# Designing an antibody Fv against mouse Pin1

The target, the PpiC domain of mouse peptidyl-prolyl cis-trans isomerase NIMA-interacting 1 (Pin1): PAKVRCSHLLVKHSQSRRPSSWRQEKITRSKEEALELINGYIQKIKSGEEDFESLASQFSDCSSAKARGDLGPFSRGQMQKPFEDASFALRTGEMSGPVFTDSGIHIILRTE

The starting antibody Fv: VH: EVTLKESGPALVKPTQTLTLTCTFSGFSLDTRRLVFGWIRQPPGKALEWLANIYLEDDKKYNPSLKNRLTISKDTSKNQVVLTMTNMDPVDTATYYCARVKLLAFLVWGQGTMVTVSS VL: DIQMTQSPSSLSASVGDRVTITCLASEDVYPMLAWYQQKPGKAPKLLIYAASRLYSGVPSRFSGSGSGTDYTLTISSLQPEDFATYYCQQSRSTSPTFGGGTKVEIK

This is the structural model for those sequences.
């Protein structure tokens, strides 16, 4: 497809490009701890304990949390490459595993 | 408007098996994607989690009671069933079923009191 | 298991008082923490989820705060209908656990 629409949940860590967010002025968790959190969120979504958008709104370190993780539609060339590649590999309704970028660790849900 | 209602015996003899049924109604959502749990509360005491049943029939049990508990869900009957074996007077409690959402027990039934005595 | 320790176990307060209840987790629960209110003979009701988010229909005098292992429920101005027992509960692990409860009584 020429465009996809995705939501994401971002967990930042101390090695993130900007280790701060609306949730926390200084993010000190390690990359390993961030991955552990991401895997925990994936488990809670798969189990049905909570849905993706609800977890994104509560726990994402990206400002898109206010839009339940929605990033709107985008084409190739608009996002960091690992994020773009993972997003365009998803089918509509499909969720990624952990995706690593300079921003942190993401879970990506393709909505369109 | 989601409602839950527990049913089962009010009195159980020691060593017997307790079977409790939670009937859920008022859902406009896909009932296969609903997550439920059971919690009990002895008279005057704290809440104690027993079991949850998640999507794809994934089940988790309180480790201290694991060998005594079985949880199942029948979406065709709108029911969640808890079975607890080898009942003892210390198991006397109010038993609640609840819908799990928001990483919490969002909607609770009214509870059913189960007394275990000879 | 993640153990949840509530304090105090009971307290007496007057209408209008500010009430604070504390919940300590044995390990970080990454604000995956809920607060419930329970009146005698009734099922618990959800008040707060994700440590600080007010559930729909819950009065704004209730608030939750905390991070890591330390969490607090606050009632800013106690009302007659708030005399109840309050429980915290973590959902970080696959085995959710409750605190021991805090009974709030009329002075």
């Amino acid at each position: 497809p020429a465009k996809v629409r995705c939501s994401h949940l971002l967990v930042k860590h101390s090695q993130s490009r900007r280790p701060s967010s609306w949730r926390q002025e200084k993010i000190t968790r390690s990359k390993e701890e961030a991955l552990e959190l991401i895997n925990g969120y994936i488990q809670k979504i798969k189990s049905g304990e909570e849905d993706f958008e609800s977890l994104a709104s509560q726990f994402s370190d990206c400002s898109s949390a206010k839009a339940r993780g929605d990033l709107g539609p985008f084409s190739r060339g608009q996002m960091q490459k690992p994020f773009e590649d993972a997003s365009f590999a998803l089918r509509t309704g499909e969720m990624s595993g952990p995706v690593f970028t300079d921003s942190g660790i993401h879970i990506i849900l393709r909505t369109e | 408007e989601v409602t839950l209602k527990e049913s089962g015996p009010a009195l159980v003899k020691p060593t017997q098996t307790l079977t409790l049924t939670c009937t859920f109604s008022g859902f406009s959502l896909d009932t296969r994607r609903l997550v439920f749990g059971w919690i009990r509360q002895p008279p005057g005491k704290a809440l104690e989690w027993l079991a949850n049943i998640y999507l794809e029939d994934d089940k988790k049990y309180n480790p201290s009671l694991k060998n005594r508990l079985t949880i199942s869900k029948d979406t065709s009957k709108n029911q969640v069933v808890l079975t607890m074996t080898n009942m003892d007077p210390v198991d006397t409690a109010t038993y609640y079923c609840a819908r799990v959402k928001l990483l919490a027990f969002l909607v609770w039934g009214q509870g059913t009191m189960v007394t275990v005595s000879s | 298991d993640i153990q949840m320790t509530q304090s105090p176990s009971s307290l007496s307060a007057s209408v209008g008082d500010r009430v604070t209840i504390t919940c300590l987790a044995s390990e970080d629960v990454y604000p995956m923490l809920a607060w419930y209110q329970q009146k005698p003979g009734k099922a618990p009701k959800l008040l707060i989820y994700a440590a600080s988010r007010l559930y729909s229909g819950v009065p704004s005098r209730f608030s939750g705060s905390g991070s890591g292992t330390d969490y607090t429920l606050t009632i800013s101005s106690l009302q007659p209908e708030d005399f109840a027992t309050y429980y915290c509960q973590q959902s970080r692990s696959t085995s959710p656990t409750f605190g021991g409860g805090t009974k709030v009584e009329i002075k």

Let's begin with the site. H: and L: mark the binder's heavy and light chains, target residues have no prefix, and numbering is sequential along each chain. The heavy chain covered S47, G48 and the acidic loop residues E49, E50 and D51, while the light chain lay against helical residues including E36, L37, Y41, K44 and Q58.

Nobody measured binding here; every structure and outcome was computed. Each variant was compared with the baseline, the best design up to that point.

Variant 1. With D to N at position H:58 and P to F at position L:31, the predicted interface was better than the baseline's. The proline had only grazed R23 and F59, whereas the phenylalanine rested against R23, Q24 and F59. Neither residue at H:58 made a lasting contact, so the larger ring was the likelier contributor, although the swaps weren't tested separately. Both were carried forward.

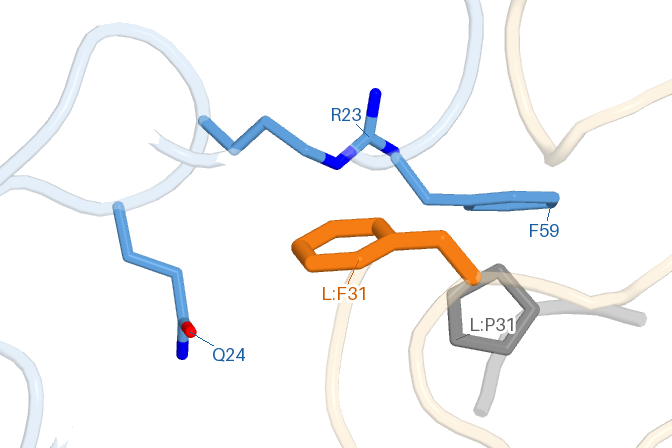
P to F at position L:31, with the old side chain gray, the new one orange, and target residues R23, Q24 and F59 blue. Here and below, any dashes link polar atoms that lie close in one sampled model; the text goes by what most predictions agree on, which may be fewer bonds.

Variant 2. For L to Q at position H:103 and R to Q at position L:53, the computed verdict was a severely impaired binder. H:L103 had nestled among K44, E49, L55 and F59, and L:R53 had hydrogen-bonded to the S57 backbone. Afterward, the binder could not be placed reliably. A polar amide may have suited the greasy L55 and F59 poorly, but either swap could have been responsible. The baseline stayed.

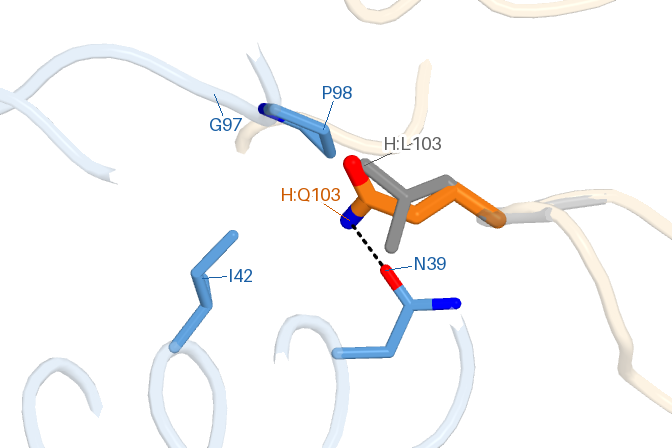
L to Q at position H:103, with the old binder overlaid on the new pose and target residues N39, I42, G97 and P98.

Variant 3. The binder carrying K to N at position H:101 and M to V at position L:32 showed a large loss of predicted affinity. H:K101 had formed salt bridges with E50 and D51, and L:M32 had leaned on Y41 and F59. No trustworthy pose emerged, so we can only infer that lost charge, shorter reach or both mattered. Neither swap was kept.

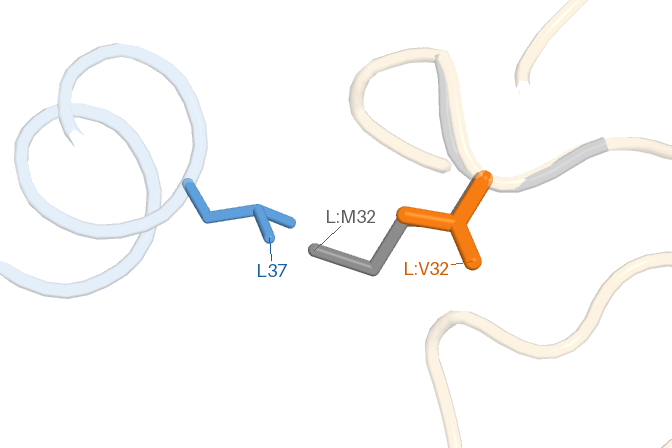
M to V at position L:32, with the old binder overlaid on the new pose and target residue L37.

Variant 4. The outcome of M to L at position L:32 and S to Y at position L:93 was a large predicted loss of binding. The methionine had contacted Y41 and F59, and the serine had skimmed K44; the new arrangement was uncertain. Leucine's branching or tyrosine's bulk might have fitted badly, but the contacts couldn't tell us. Both were dropped.

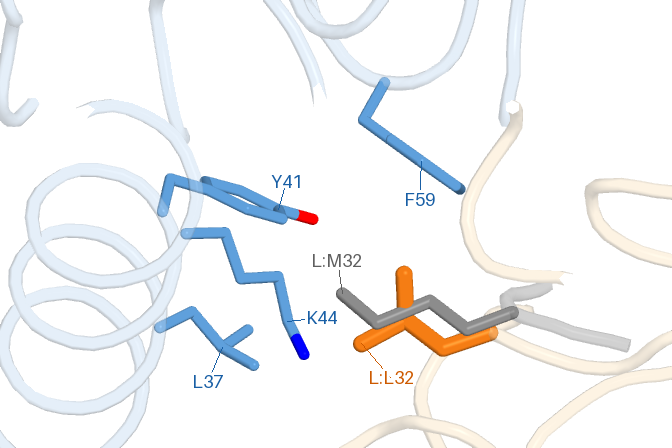
M to L at position L:32, with target residues L37, Y41, K44 and F59.

Variant 5. Upon swapping Y to F at position H:54, L to R at position H:55 and E to Q at position H:56, the complex was predicted to form more readily. H:F54 kept S47 and E49 and added G48. At H:55, the backbone hydrogen bond moved from S47 to G48, and the arginine reached E50. H:56 still had no stable contact. Elsewhere, H:N58 gained a hydrogen bond to the S47 backbone, while L:F31 lost F59. A more positive CDR-H2 plausibly suited the acidic loop, and all three swaps entered the baseline.

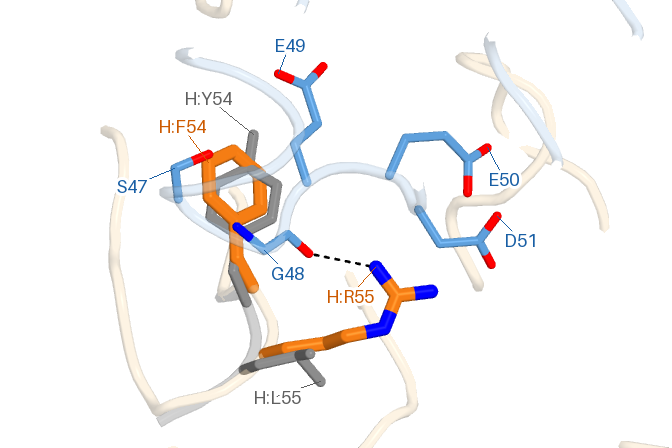
L to R at position H:55 and Y to F at position H:54, with the old binder overlaid on the new pose and target residues S47 through D51.

Variant 6. After K to R at position H:60, T to S at position L:94 and P to R at position L:96, predicted binding was stronger. Where proline had made no lasting contact, L:R96 formed a salt bridge with E49, despite sitting near the positive K44. H:R60 newly brushed S47, and L:94 remained marginal. The salt bridge offered the simplest explanation, though it wasn't isolated. All three were kept.

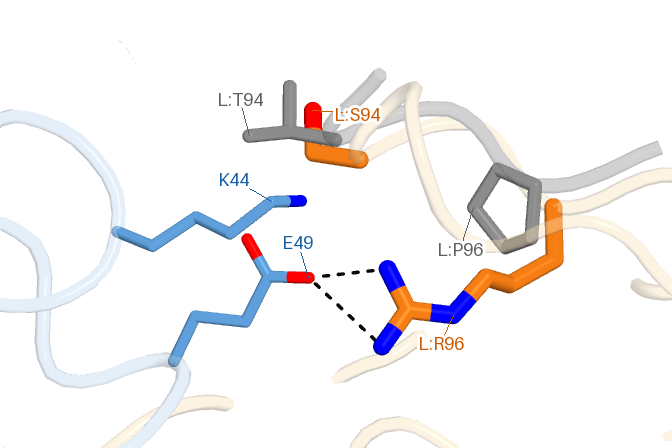
T to S at position L:94 and P to R at position L:96, with target residues K44 and E49.

Variant 7. With L to N at position H:102, M to R at position L:32 and Y to G at position L:49, the modelled interface was far worse than the baseline's. H:N102 and L:R32 kept their predecessors' contacts and added hydrogen bonds to S54 and Y41, respectively. But L:49 and L:A50 lost Q58, and H:K101 lost both salt bridges. Apparently the extra hydrogen bonds couldn't compensate. The baseline stood.

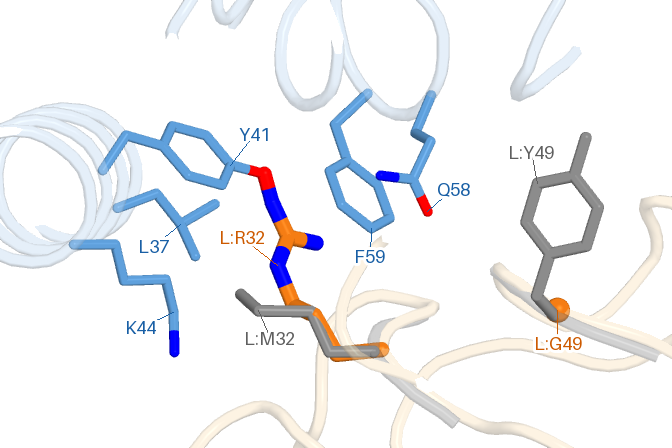
M to R at position L:32 and Y to G at position L:49, with target residues Y41, Q58 and F59.

Variant 8. For F to Y at position H:54, M to F at position L:32 and S to N at position L:94, the predicted verdict was a roughly equivalent binder. H:54 kept its partners. L:F32 retained Y41 and exchanged F59 for L37, G40 and K44, while L:N94 hydrogen-bonded to Q43. The salt bridge to D51 passed from H:K101 to H:R33. Gains and losses may have cancelled, and nothing was carried forward.

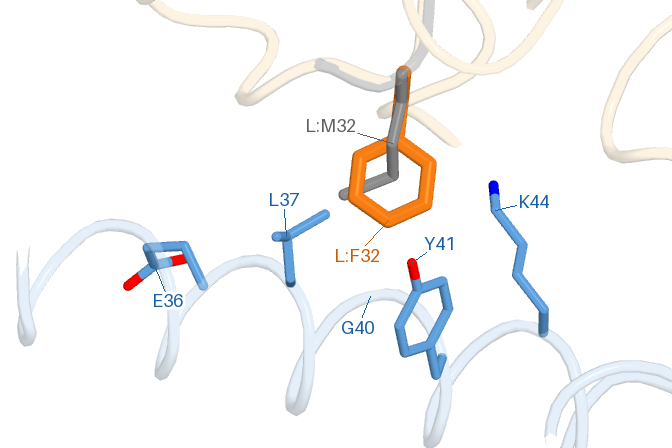
M to F at position L:32, with the old binder overlaid on the new pose and target residues L37, G40, Y41 and K44.

Variant 9. The binder carrying K to R at position H:101, F to P at position L:31 and M to L at position L:32 showed a steep drop in predicted affinity. Notice that H:R101 kept the charge yet lost both salt bridges, suggesting that geometry mattered too. Proline gave up the packing against R23 and Q24, and leucine held F59 but lost Y41. H:R55 took up bridges to E50 and D51 without rescuing the variant, which was discarded.

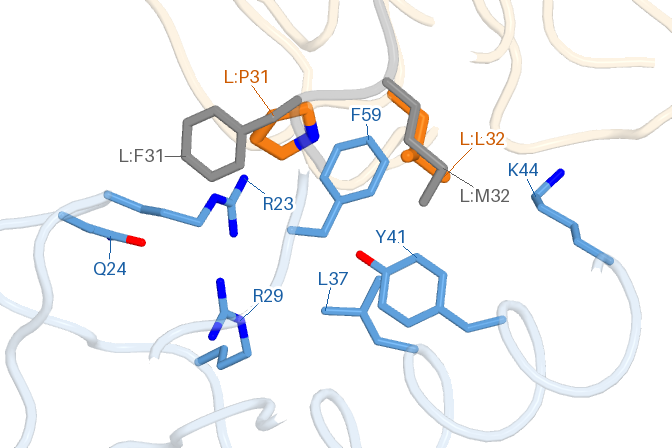
M to L at position L:32 and F to P at position L:31, with target residues R23, Q24, Y41 and F59.

Variant 10. The outcome of F to H at position H:54 and Y to F at position L:30 was no real change in predicted binding. Histidine still lay against G48 and E49 and now hydrogen-bonded to S47. L:F30 covered L37 as tyrosine had, suggesting that the hydroxyl was dispensable. The baseline was retained.

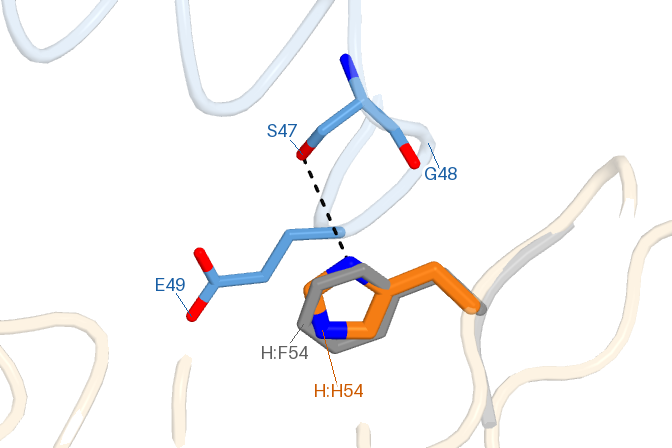
F to H at position H:54, with target residues S47, G48 and E49.

Variant 11. Upon swapping Y to I at position L:30 and R to H at position L:96, the complex was expected to form less readily. Isoleucine preserved the L37 contact, but histidine, shorter than arginine and mostly neutral, scarcely reached E49. Losing that salt bridge probably contributed, although H:L102 and L:A50 also let go of Q58. Neither swap was kept.

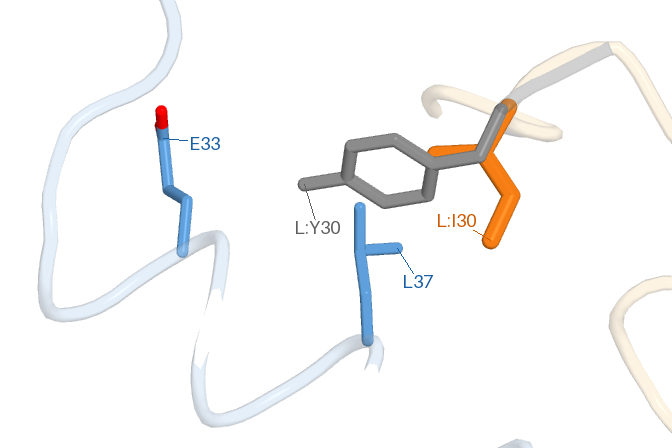
Y to I at position L:30, with target residues E33 and L37.

Variant 12. After F to L at position H:54, R to L at position H:55 and K to G at position H:101, computed binding was much weaker. H:L54 retained the ring's partners, but H:L55 lost D51 and the backbone hydrogen bond to G48, and glycine could make neither of lysine's salt bridges. Removing two positive charges beside the acidic loop was a likely cause. The baseline stayed.

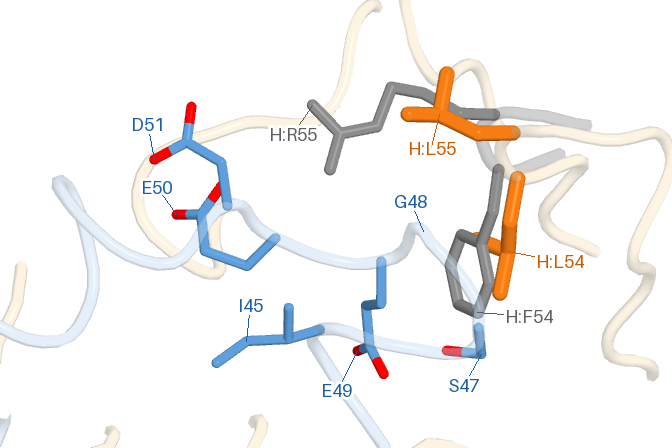
F to L at position H:54 and R to L at position H:55, with target residues I45 and S47 through D51.

Variant 13. With F to R at position H:54, K to H at position H:101 and L to N at position H:103, the predicted interface was worse than the baseline's. H:R54 added a salt bridge to E49, but H:H101 merely brushed E50 and D51. H:N103 hydrogen-bonded to K44 while losing E49, L55 and F59. The new polar contacts seemingly fell short of replacing lysine's bridges and leucine's packing. All three were dropped.

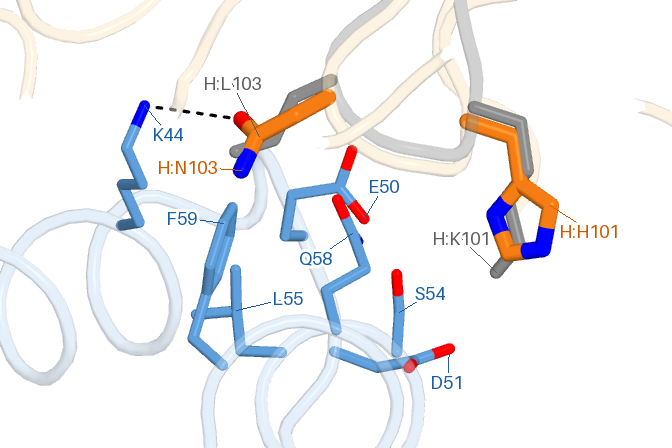
L to N at position H:103 and K to H at position H:101, with the old binder overlaid on the new pose and target residues K44, E50, D51, L55 and F59.

Variant 14. For F to R at position H:54, F to W at position L:31 and R to Y at position L:96, the computed verdict was an impaired binder. H:R54 left S47 and E49 and bridged to D51, while neighbouring H:R55 lost its hold on G48. Tryptophan kept R23 and Q24. L:Y96 hydrogen-bonded to E49, whose salt bridge passed to H:R60. This rearrangement may have been costly, but no single cause stood out. The baseline remained.

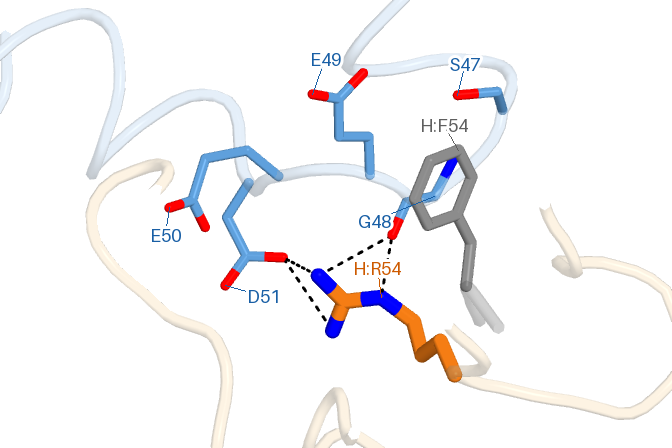
F to R at position H:54, with target residues S47 through D51.

Variant 15. The binder carrying F to T at position H:54, L to W at position H:103 and A to R at position L:50 showed a large loss of predicted affinity. H:F54 had covered S47 through E49, and H:L103 and L:A50 had both touched F59. No dependable pose remained, so crowding near F59 by two larger side chains was only a guess. None was kept.

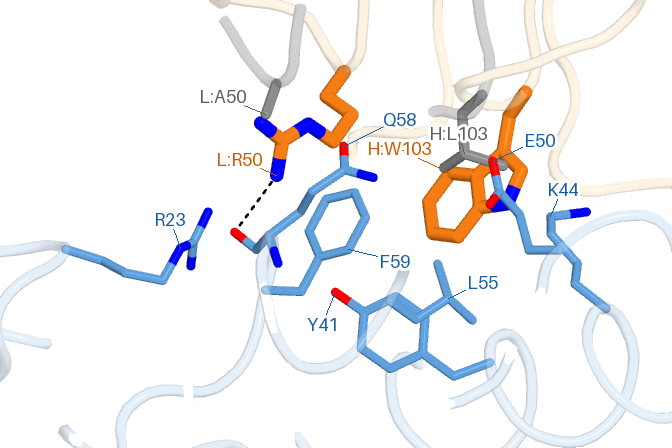
L to W at position H:103 and A to R at position L:50, with target residues K44, L55, Q58 and F59.

The best design overall was variant 6: VH: EVTLKESGPALVKPTQTLTLTCTFSGFSLDTRRLVFGWIRQPPGKALEWLANIFRQDNKRYNPSLKNRLTISKDTSKNQVVLTMTNMDPVDTATYYCARVKLLAFLVWGQGTMVTVSS VL: DIQMTQSPSSLSASVGDRVTITCLASEDVYFMLAWYQQKPGKAPKLLIYAASRLYSGVPSRFSGSGSGTDYTLTISSLQPEDFATYYCQQSRSSSRTFGGGTKVEIK

It combined the swaps of variants 1, 5 and 6, had a confidently modelled interface, and was predicted to bind far better than the start.

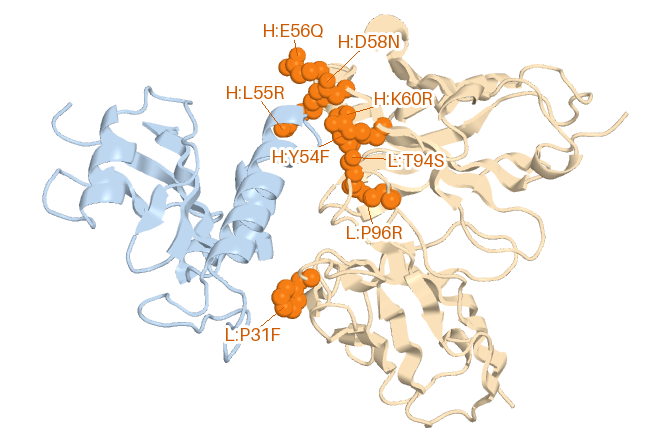
The final complex, with the target pale blue, the binder pale orange, and side chains that differ from the start as orange spheres.

So what did this target want? At its acidic loop, the predictions favored well-placed positive side chains: H:K101 for E50 and D51, L:R96 for E49, and H:R55 alongside, with a ring at H:54 over S47 through E49. Along the helices, they favored hydrophobic packing from H:L103 against L55 and F59, methionine or perhaps phenylalanine at L:32 against Y41, and rings at L:30 and L:49 against L37 and Q58. L:F31 extended the interface to R23 and Q24.

They argued against replacing H:K101, even with arginine, against polar or oversized residues at H:103, and against valine, leucine or arginine at L:32. Because swaps always came in groups, these preferences remained inferences. The broadest caution was to avoid trading established salt bridges and packing for extra hydrogen bonds.